User: The target is neutral protease 2 homolog UREG_02006 from Uncinocarpus reesii.

Target sequence: TRIDGNSCRGNYGQLLSRALQGCSSYAGRAAQAASNGDAQKFQEYFKTNSPQVRQSVAARFQAIVQECSSASNGKTTYLCEDRFRFCQPGLIAYTIPTQSVVANCPSYWKLPPVVNRGLEPDHGYVVVHEFTHATSIFSPGTEDHGYGYEECRRLNAQQSLSNADNYSLFAAAVSRGA

Starting nanobody, numbered sequentially along the chain: QVQLVESGGGVVQPGRSLRLSCAASGFTGKILLMGWYRQAPGKQRELVARINNILDEINYADSVKGRFTISRDNSKNTMYLQMNSLKPEDTAVYYCAALAYANKWSLREYWGQGTQVTVSS

Structure prediction before any mutation:
């Protein structure tokens, strides 16, 4: 992803660079787990062990790995501020697929940069989540049917495959041993 | 149920004009961004024109600046694209798209079915 130099100056730019490394690690481990990992863990988050679904999920994670490490060759632009004025209380970040843009809201910067246990969001987790929406990375982009483990567990297989937070929760679970 | 319905496409000669309409219905959240996109055979979908409803900003693709005008009629919940001085290069399927709040914590993108514009002599 192309880091926006105007909004991502100083500390925000350093934090975002670390978040992109976290995203690459989360998505890379998730891609391996989706391809070759434990079938029960995959089914917990995606409600099926269909080889076609596992391959699709792995391919999406691999495309996210490529974007997180792409720098100036990326398909998306990442803003550290609310350029479009779409933020509101509780919104952490947003993606505009038609413009290949991701923007962080003020609430993003209040999250911990790194979480080592459990399923709580950190900066890299949110980057994975937002990149599932970006159709330039992998099509079709995901939606937001639910957030957090409990809501995502209630989704059926079709909803889970198209839900952003199922991907980020799976990636967190895989990387953190949850 | 959210719907975006395009109309106004057709076959016209170079230099002529068309006006596209996009009727929006069923939105429960505020529409943040509306725009026109087009896709020619064998090419990727591209932005033509957009309105940011929060900032009141309009942007055009360079290829249509000065020829196309995007506008909105809030009383009818309808967006328009006035396309003047049409060229064969403008031949494409034109799509209406909108970005809106789906709930407090998410945005969602919606697309119309598309309307064909053909510019040929």
């Amino acid at each position: 992803t192309r880091i926006d130099g105007n909004s991502c100056r100083g500390n925000y730019g350093q934090l975002l660079s670390r978040a992109l490394q976290g995203c690459s690690s989360y998505a890379g481990r998730a891609a391996q787990a989706a391809s070759n990992g434990d079938a029960q863990k995959f089914q917990e988050y995606f409600k099926t062990n269909s080889p076609q679904v596992r391959q699709s999920v792995a391919a999406r994670f691999q495309a996210i790995v490529q974007e997180c490490s792409s720098a100036s060759n990326g398909k998306t632009t990442y803003l550290c501020e609310d350029r479009f004025r779409f933020c509101q209380p509780g919104l952490i970040a947003y993606t505009i697929p038609t413009q290949s843009v991701v923007a962080n809201c003020p609430s993003y910067w209040k999250l911990p940069p790194v979480v080592n246990r459990g399923l709580e969001p950190d900066h890299g987790y949110v980057v994975v989540h937002e990149f599932t929406h970006a159709t330039s990375i992998f099509s079709p982009g995901t939606e937001d049917h639910g957030y957090g483990y409990e809501e995502c567990r209630r989704l059926n297989a079709q909803q889970s495959l198209s839900n952003a937070d199922n991907y980020s929760l799976f990636a967190a679970a895989v990387s953190r041993g949850a | 149920q959210v719907q975006l319905v395009e109309s106004g496409g057709g076959v016209v000669q170079p230099g002529r004009s068309l006006r596209l309409s996009c009727a929006a219905s069923g939105f429960t959240g505020k529409i943040l961004l509306m725009g026109w996109y087009r896709q020619a055979p064998g090419k990727q979908r591209e932005l033509v024109a957009r309105i940011n409803n929060i900032l009141d900003e309009i942007n055009y693709a360079d290829s249509v600046k000065g020829r196309f005008t995007i506008s909105r009629d809030n009383s009818k919940n309808t967006m328009y694209l006035q396309m003047n001085s049409l060229k064969p290069e403008d031949t494409a399927v034109y799509y209406c798209a909108a970005l809106a709040y789906a709930n407090k914590w998410s945005l969602r993108e919606y697309w119309g079915q598309g309307t064909q514009v053909t510019v040929s002599s």

Reply: All structures and binding effects here are predictions from modelled interfaces, not measurements.

User: What happens in the first round, with N52V/L99Y?

Reply: The binder's Asn52, in CDR2, rests against target Phe86, and its Leu99, in CDR3, touches target Phe86 and Ile96. With both mutations, predicted affinity is much higher, and this variant becomes the parent.

Val52 lies against target Phe84 as well as Phe86. Tyr99 keeps the leucine's partners, extends to target Thr95 and Pro97, and hydrogen-bonds to the Thr95 backbone. Binder Glu57 also gains a salt bridge with target Arg83. Better nonpolar coverage and new polar anchors probably help, though this round cannot divide the credit between the mutations.

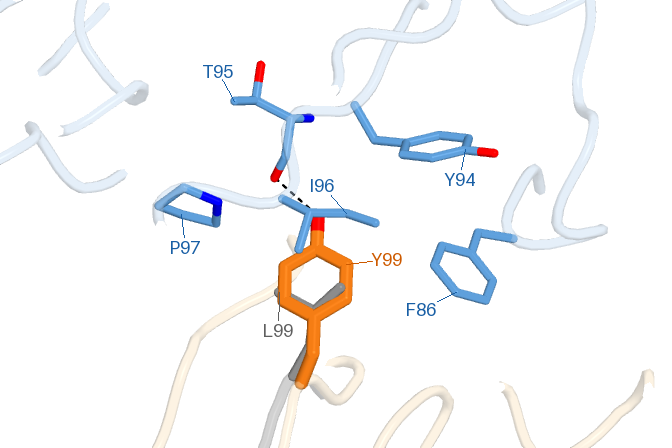
L99Y beside target Phe86 and Tyr94 to Pro97, with the old side chain gray, the new one orange and target residues blue. Dashes in these pictures mark polar contacts in a single prediction; the description keeps to bonds found in a majority of the models.

User: What does N103Y do?

Reply: Asn103, in CDR3, only grazes target Gln88. Predicted affinity probably falls, so the parent stays. The tyrosine reaches target Tyr147 and Glu151 and hydrogen-bonds to the latter, but binder Tyr99 loses its contact with target Phe86 and its bond to the Thr95 backbone. The new contacts may come at the price of pulling the loop out of place.

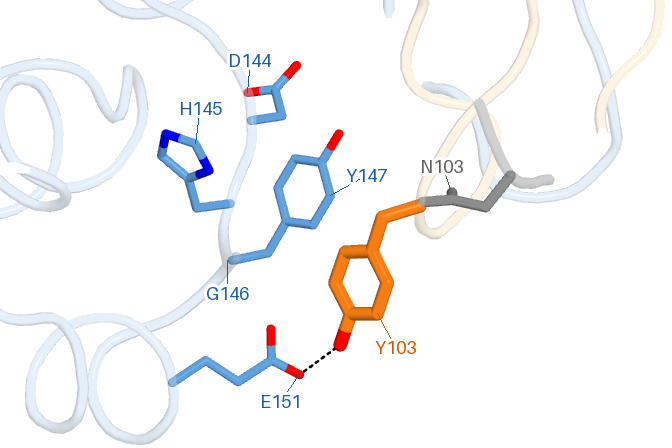
N103Y with target Asp144 to Tyr147 and Glu151.

User: And R50Y, in CDR2?

Reply: Arg50 lies against target Phe84 and hydrogen-bonds to target Gln99. Tyrosine is expected to reduce affinity greatly and is not kept. It touches Gln99 without the hydrogen bond, and both it and binder Leu55 are out of contact with Phe84. A rigid ring apparently cannot serve both partners as the long, flexible arginine does.

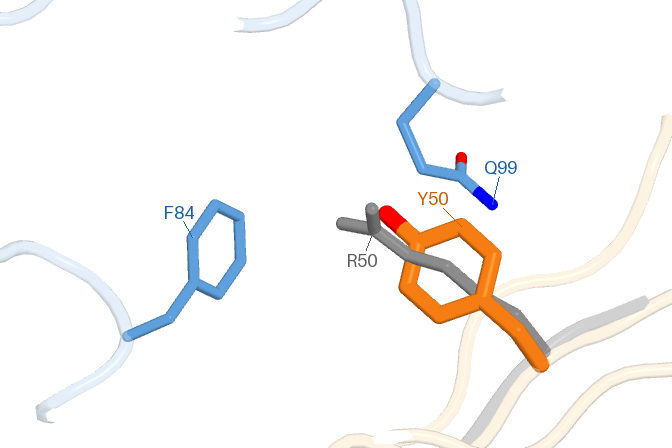
R50Y with target Phe84 and Gln99.

User: How does L32M fare?

Reply: Leu32, in CDR1, sits against target Phe86. Predicted affinity drops sharply, and leucine stays. The variant has no reliably modelled binding position, so contacts cannot explain the drop. Methionine is also hydrophobic, which suggests that leucine's branched shape matters.

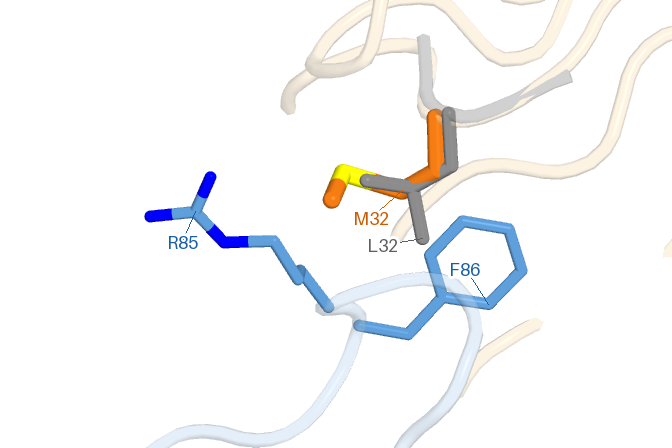
L32M with target Arg85 and Phe86.

User: What about L32S at the same position?

Reply: This replaces the leucine on target Phe86 with a small polar residue. Predicted affinity is far lower than the parent's, and the mutation is dropped. The complex is too uncertain to read, but serine plausibly offers too little nonpolar surface to cover the ring.

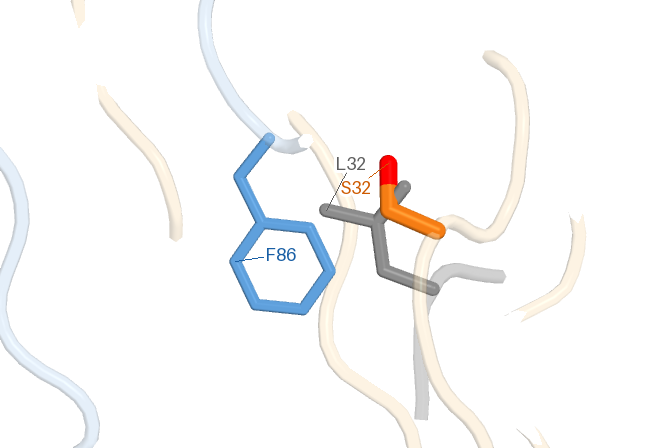
L32S with target Phe86.

User: What does Y99L do on its own?

Reply: Tyr99 spans target Phe86, Thr95, Ile96 and Pro97. Restoring leucine while keeping binder Val52 is predicted to be very damaging, so the parent is unchanged. Leucine reaches only Phe86 and Ile96 and has no hydroxyl for the Thr95 backbone. This isolates a large contribution from Tyr99, probably through its reach and its hydrogen bond.

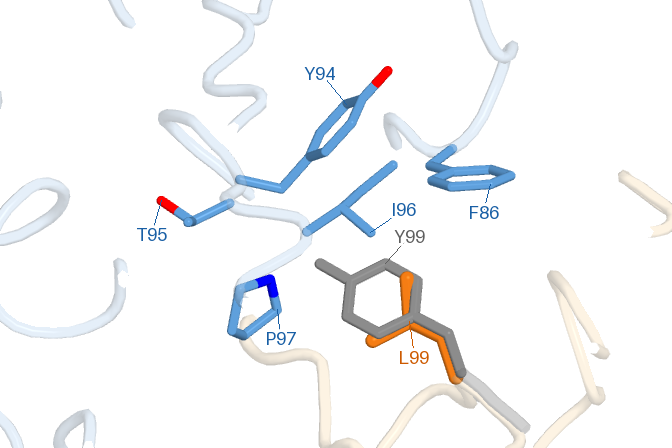
Y99L with target Phe86 and Tyr94 to Pro97.

User: What about R50S/Y99V?

Reply: Arg50 contacts target Phe84 and Gln99, while Tyr99 links target Phe86 to the strand carrying Thr95 and Ile96. Predicted affinity decreases steeply, and neither mutation is kept. Ser50 still hydrogen-bonds to Gln99 but leaves Phe84, and Val99 hardly reaches Ile96. Both side chains seem too short for the original packing, although their separate costs are unknown.

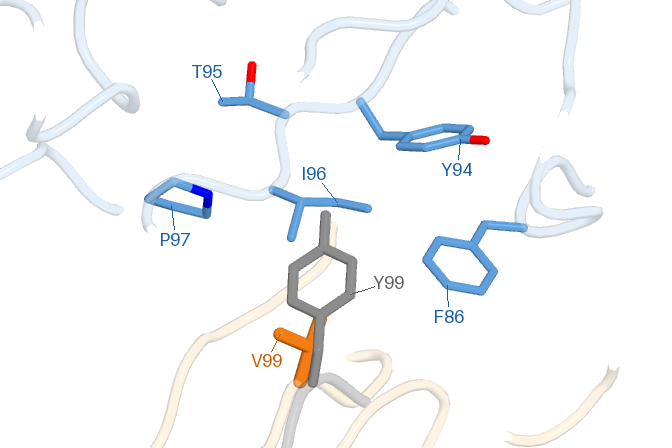
Y99V with target Phe86 and Tyr94 to Pro97.

User: How does K104Y compare with the parent?

Reply: Lys104, in CDR3, hydrogen-bonds to target Gln88 through its own backbone. Predicted affinity rises with tyrosine, and this variant is the new parent.

Tyr104 preserves that bond, lies against Gln88 and adds a hydrogen bond to the backbone of target Pro89. Nearby, binder Tyr101 meets target Leu91, binder Trp105 meets target Tyr147, and binder Ser106 bonds to the backbone of target Asp144. The ring likely uses a surface that lysine leaves bare, and may settle the surrounding loop.

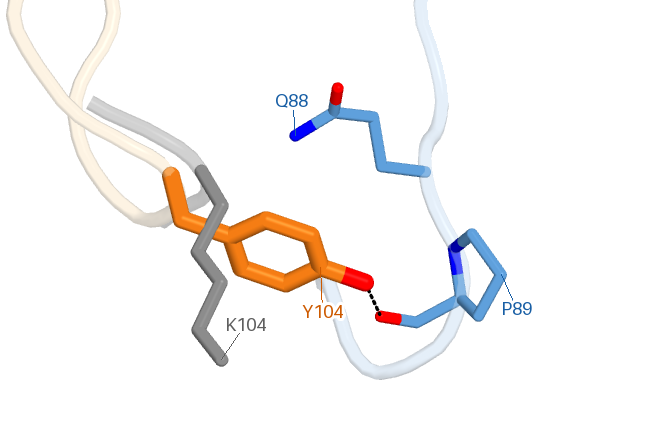
K104Y with target Gln88 and Pro89.

User: And W105Y, next door?

Reply: Trp105 touches target Gly90 and Tyr147, and its backbone hydrogen-bonds to Tyr147. Predicted affinity is lower, so tryptophan remains. Tyr105 retains the backbone bond but loses both packing contacts, and binder Tyr104 no longer lies against target Gln88. The smaller ring probably fills this space less well.

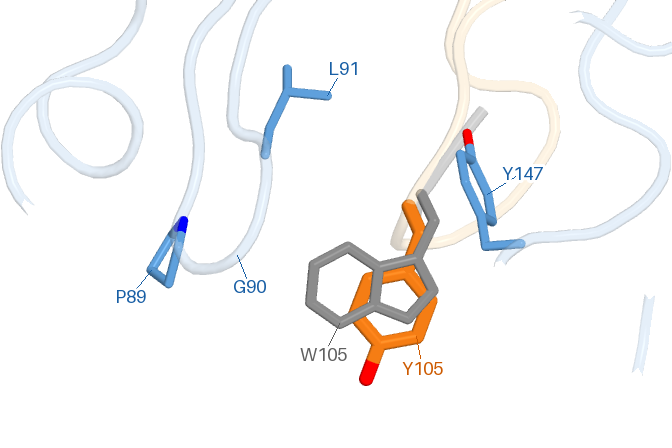
W105Y with target Pro89, Gly90, Leu91 and Tyr147.

User: What is the effect of Y99R?

Reply: Tyr99 sits among target Phe86, Ile96 and Pro97 and bonds to the Thr95 backbone. Arginine is expected to reduce affinity severely and is not carried forward. No dependable arrangement of the complex emerges, but a charge would plausibly be costly to bury in this largely nonpolar patch.

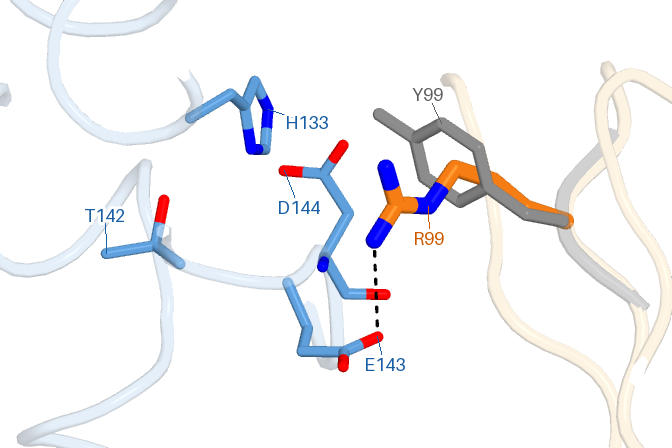
Y99R, with the old binder laid onto the new pose, near target His133, Thr142, Glu143 and Asp144.

User: What comes of Y101F/W105F?

Reply: In CDR3, Tyr101 hydrogen-bonds to the backbone of target Phe86 and touches target Gln88 and Leu91, while Trp105 covers target Gly90 and Tyr147. Predicted affinity falls a long way, and the parent stands.

Both phenylalanines keep the packing partners, but the bond to Phe86 disappears, and the binder's framework Tyr37 lets go of target Thr98. The missing hydroxyl is a reasonable suspect, though the smaller ring at 105 may share the blame.

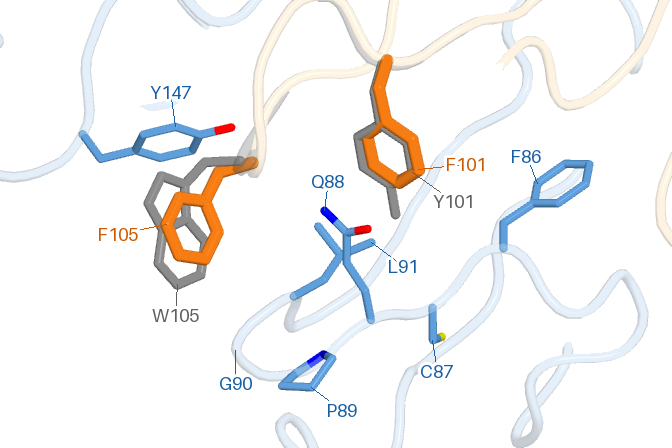
Y101F/W105F with target Phe86 to Leu91 and Tyr147.

User: How about V52N/Y99D?

Reply: Val52 touches target Phe84 and Phe86, and Tyr99 covers target Phe86 and Thr95 to Pro97. The pair is predicted to be highly damaging and is set aside. The binder's placement is too uncertain to assign contacts. Both mutations put short polar groups where hydrophobic target residues lie, so either could contribute.

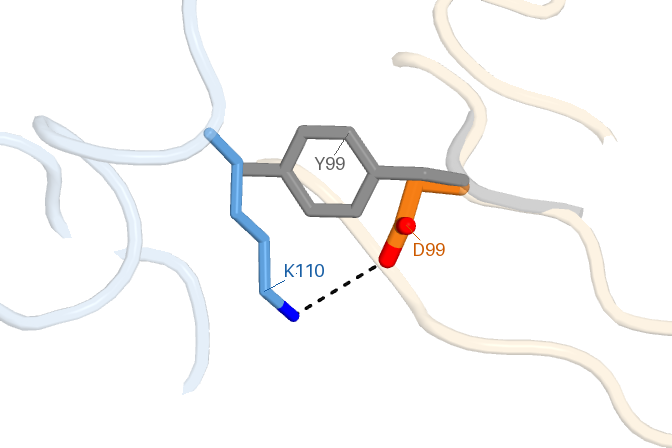
Y99D, with the old binder laid onto the new pose, near target Lys110.

User: What happens with Y104K/S106G?

Reply: Tyr104 engages target Gln88 and Pro89, and Ser106 bonds to the backbone of target Asp144. Predicted affinity is much lower, so both parent residues stay. There is no trustworthy model of the new contacts. Lysine presumably gives up the earlier gain at 104, while glycine removes a hydroxyl and may loosen CDR3, but its own effect is not isolated.

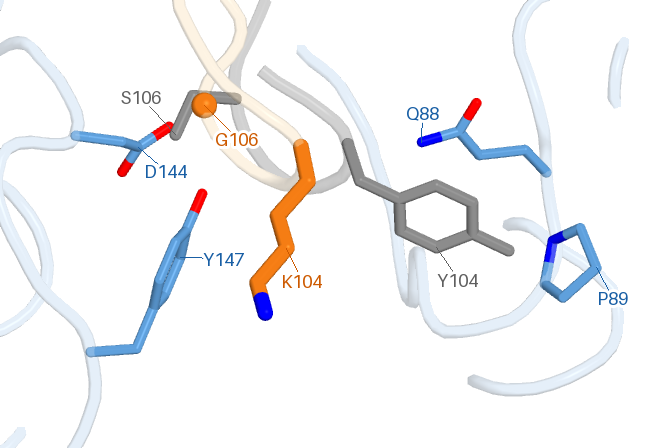
Y104K/S106G with target Gln88, Pro89, Asp144 and Tyr147.

User: And W105R?

Reply: Trp105 rests on target Gly90 and Tyr147. Arginine is predicted to be tolerated, with affinity about unchanged, and the parent is retained. Arg105 keeps the packing and backbone bond with Tyr147, leaves Gly90, and forms a salt bridge with target Glu151. That bridge may offset contacts lost here and at binder Tyr101 and Tyr104. Unlike tyrosine at this position, arginine still lies against Tyr147, which could also help.

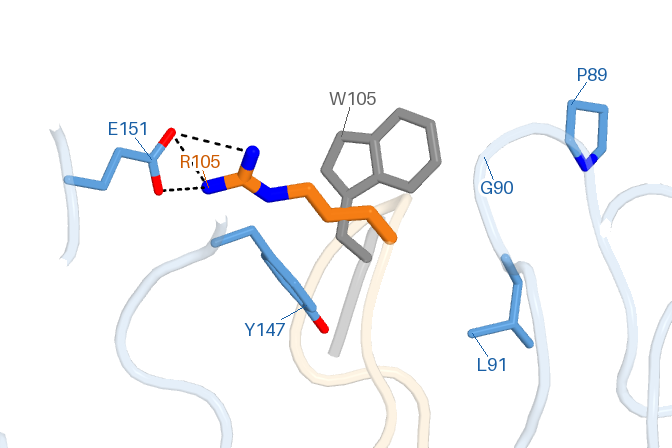
W105R with target Pro89 to Leu91, Tyr147 and Glu151.

User: What does L32M/Y99V give?

Reply: Both original residues touch target Phe86, and Tyr99 also reaches target Thr95 to Pro97. Predicted affinity decreases greatly, and the pair is discarded. The binder cannot be placed with confidence. L32M alone is heavily penalized in an earlier parent, so this round says little about valine itself.

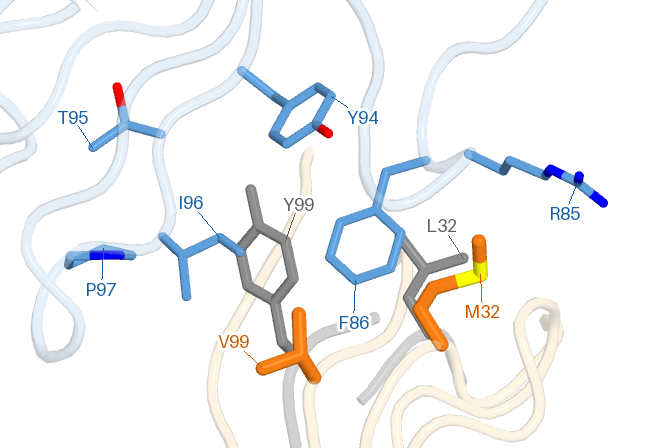
L32M/Y99V with target Arg85, Phe86 and Tyr94 to Pro97.

User: How does Y99L fare with binder Tyr104 present?

Reply: Tyr99 still covers target Phe86 and Thr95 to Pro97 in this parent. Predicted affinity again falls sharply, and tyrosine stays. Leucine holds only Phe86 and Ile96, without the bond to the Thr95 backbone, and binder Tyr101 and Trp105 lose packing too. Tyr104 apparently cannot make up for the missing anchor.

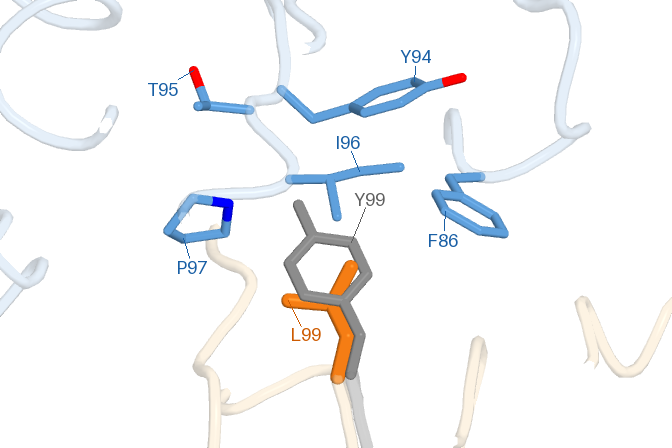
Y99L beside target Phe86 and Tyr94 to Pro97.

User: What about R108H?

Reply: Arg108, in CDR3, forms a salt bridge with target Glu143. Histidine is expected to reduce affinity substantially and is not adopted. Its contacts cannot be read reliably, but being shorter and mostly uncharged at neutral pH, it probably cannot sustain the bridge.

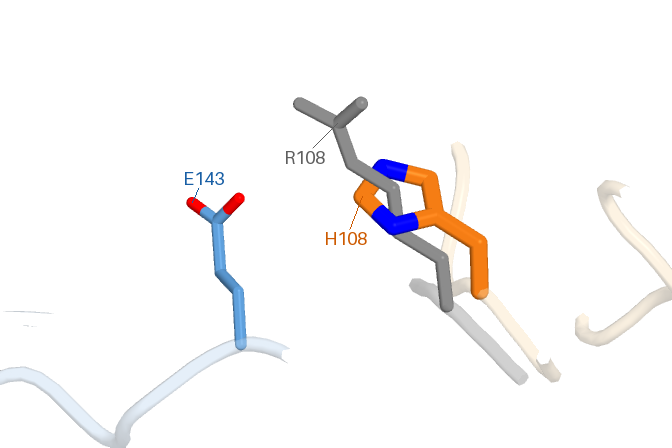
R108H with target Glu143.

User: What does K30E do?

Reply: Lys30, in CDR1, has no persistent contact with the target. Predicted affinity increases slightly, and the variant becomes the parent. Glu30 has no lasting partner either, so contacts do not explain the gain. A longer-range effect of reversing the charge is possible.

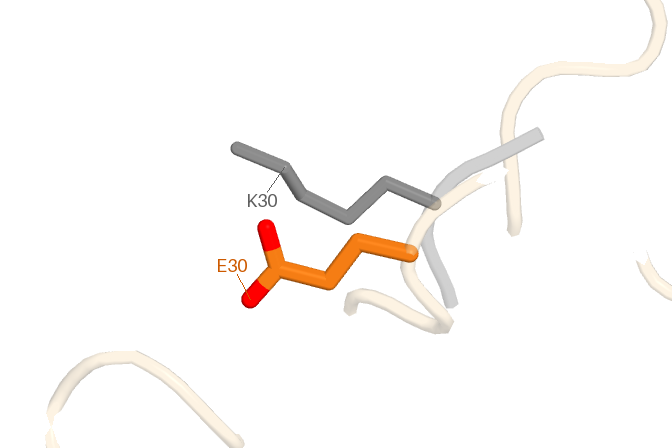
K30E, with no target residue close enough to be drawn.

User: Which design ranks highest overall?

Reply: It is the one carrying K30E/N52V/L99Y/K104Y. Its predicted affinity is far higher than the starting nanobody's, and its interface is modelled with confidence.

Its sequence: QVQLVESGGGVVQPGRSLRLSCAASGFTGEILLMGWYRQAPGKQRELVARIVNILDEINYADSVKGRFTISRDNSKNTMYLQMNSLKPEDTAVYYCAAYAYANYWSLREYWGQGTQVTVSS

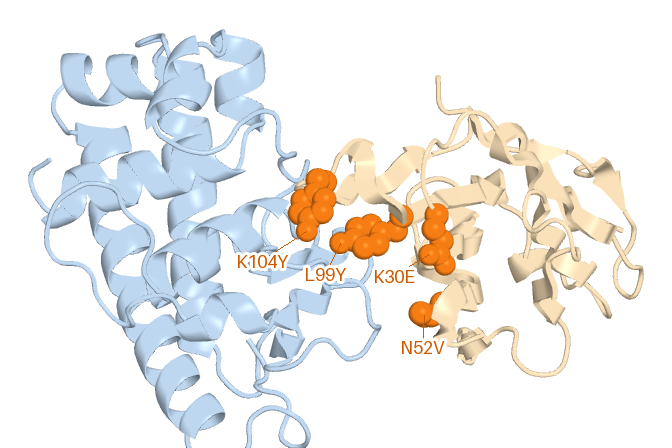
The whole final complex, with the target pale blue, the binder pale orange and side chains that differ from the start as orange spheres.

User: What does this target want from a binder?

Reply: The predictions favor close hydrophobic cover of the target loop bearing Phe84 and Phe86, supplied by binder Leu32, Leu33, Val52, Leu55 and Tyr99. They also favor tyrosines that both pack and hydrogen-bond to the target backbone: Tyr99 at target Thr95, Tyr104 at target Pro89 and, on less direct evidence, Tyr101 at target Phe86.

Around that core, they prefer binder Arg50 between target Phe84 and Gln99, and binder Arg108 opposite target Glu143. Position 105 suits a large side chain lying against target Tyr147, either tryptophan or arginine. Binder Tyr37, Glu109 and Trp111 surround target Thr98 in the model, though no mutation tests them.

The predictions argue against leucine or arginine at 99, methionine or serine at 32, tyrosine at 50 or 105, and histidine at 108. Added bulk at 103 is probably best avoided too, since new contacts at the edge seem not to repay those lost at the core.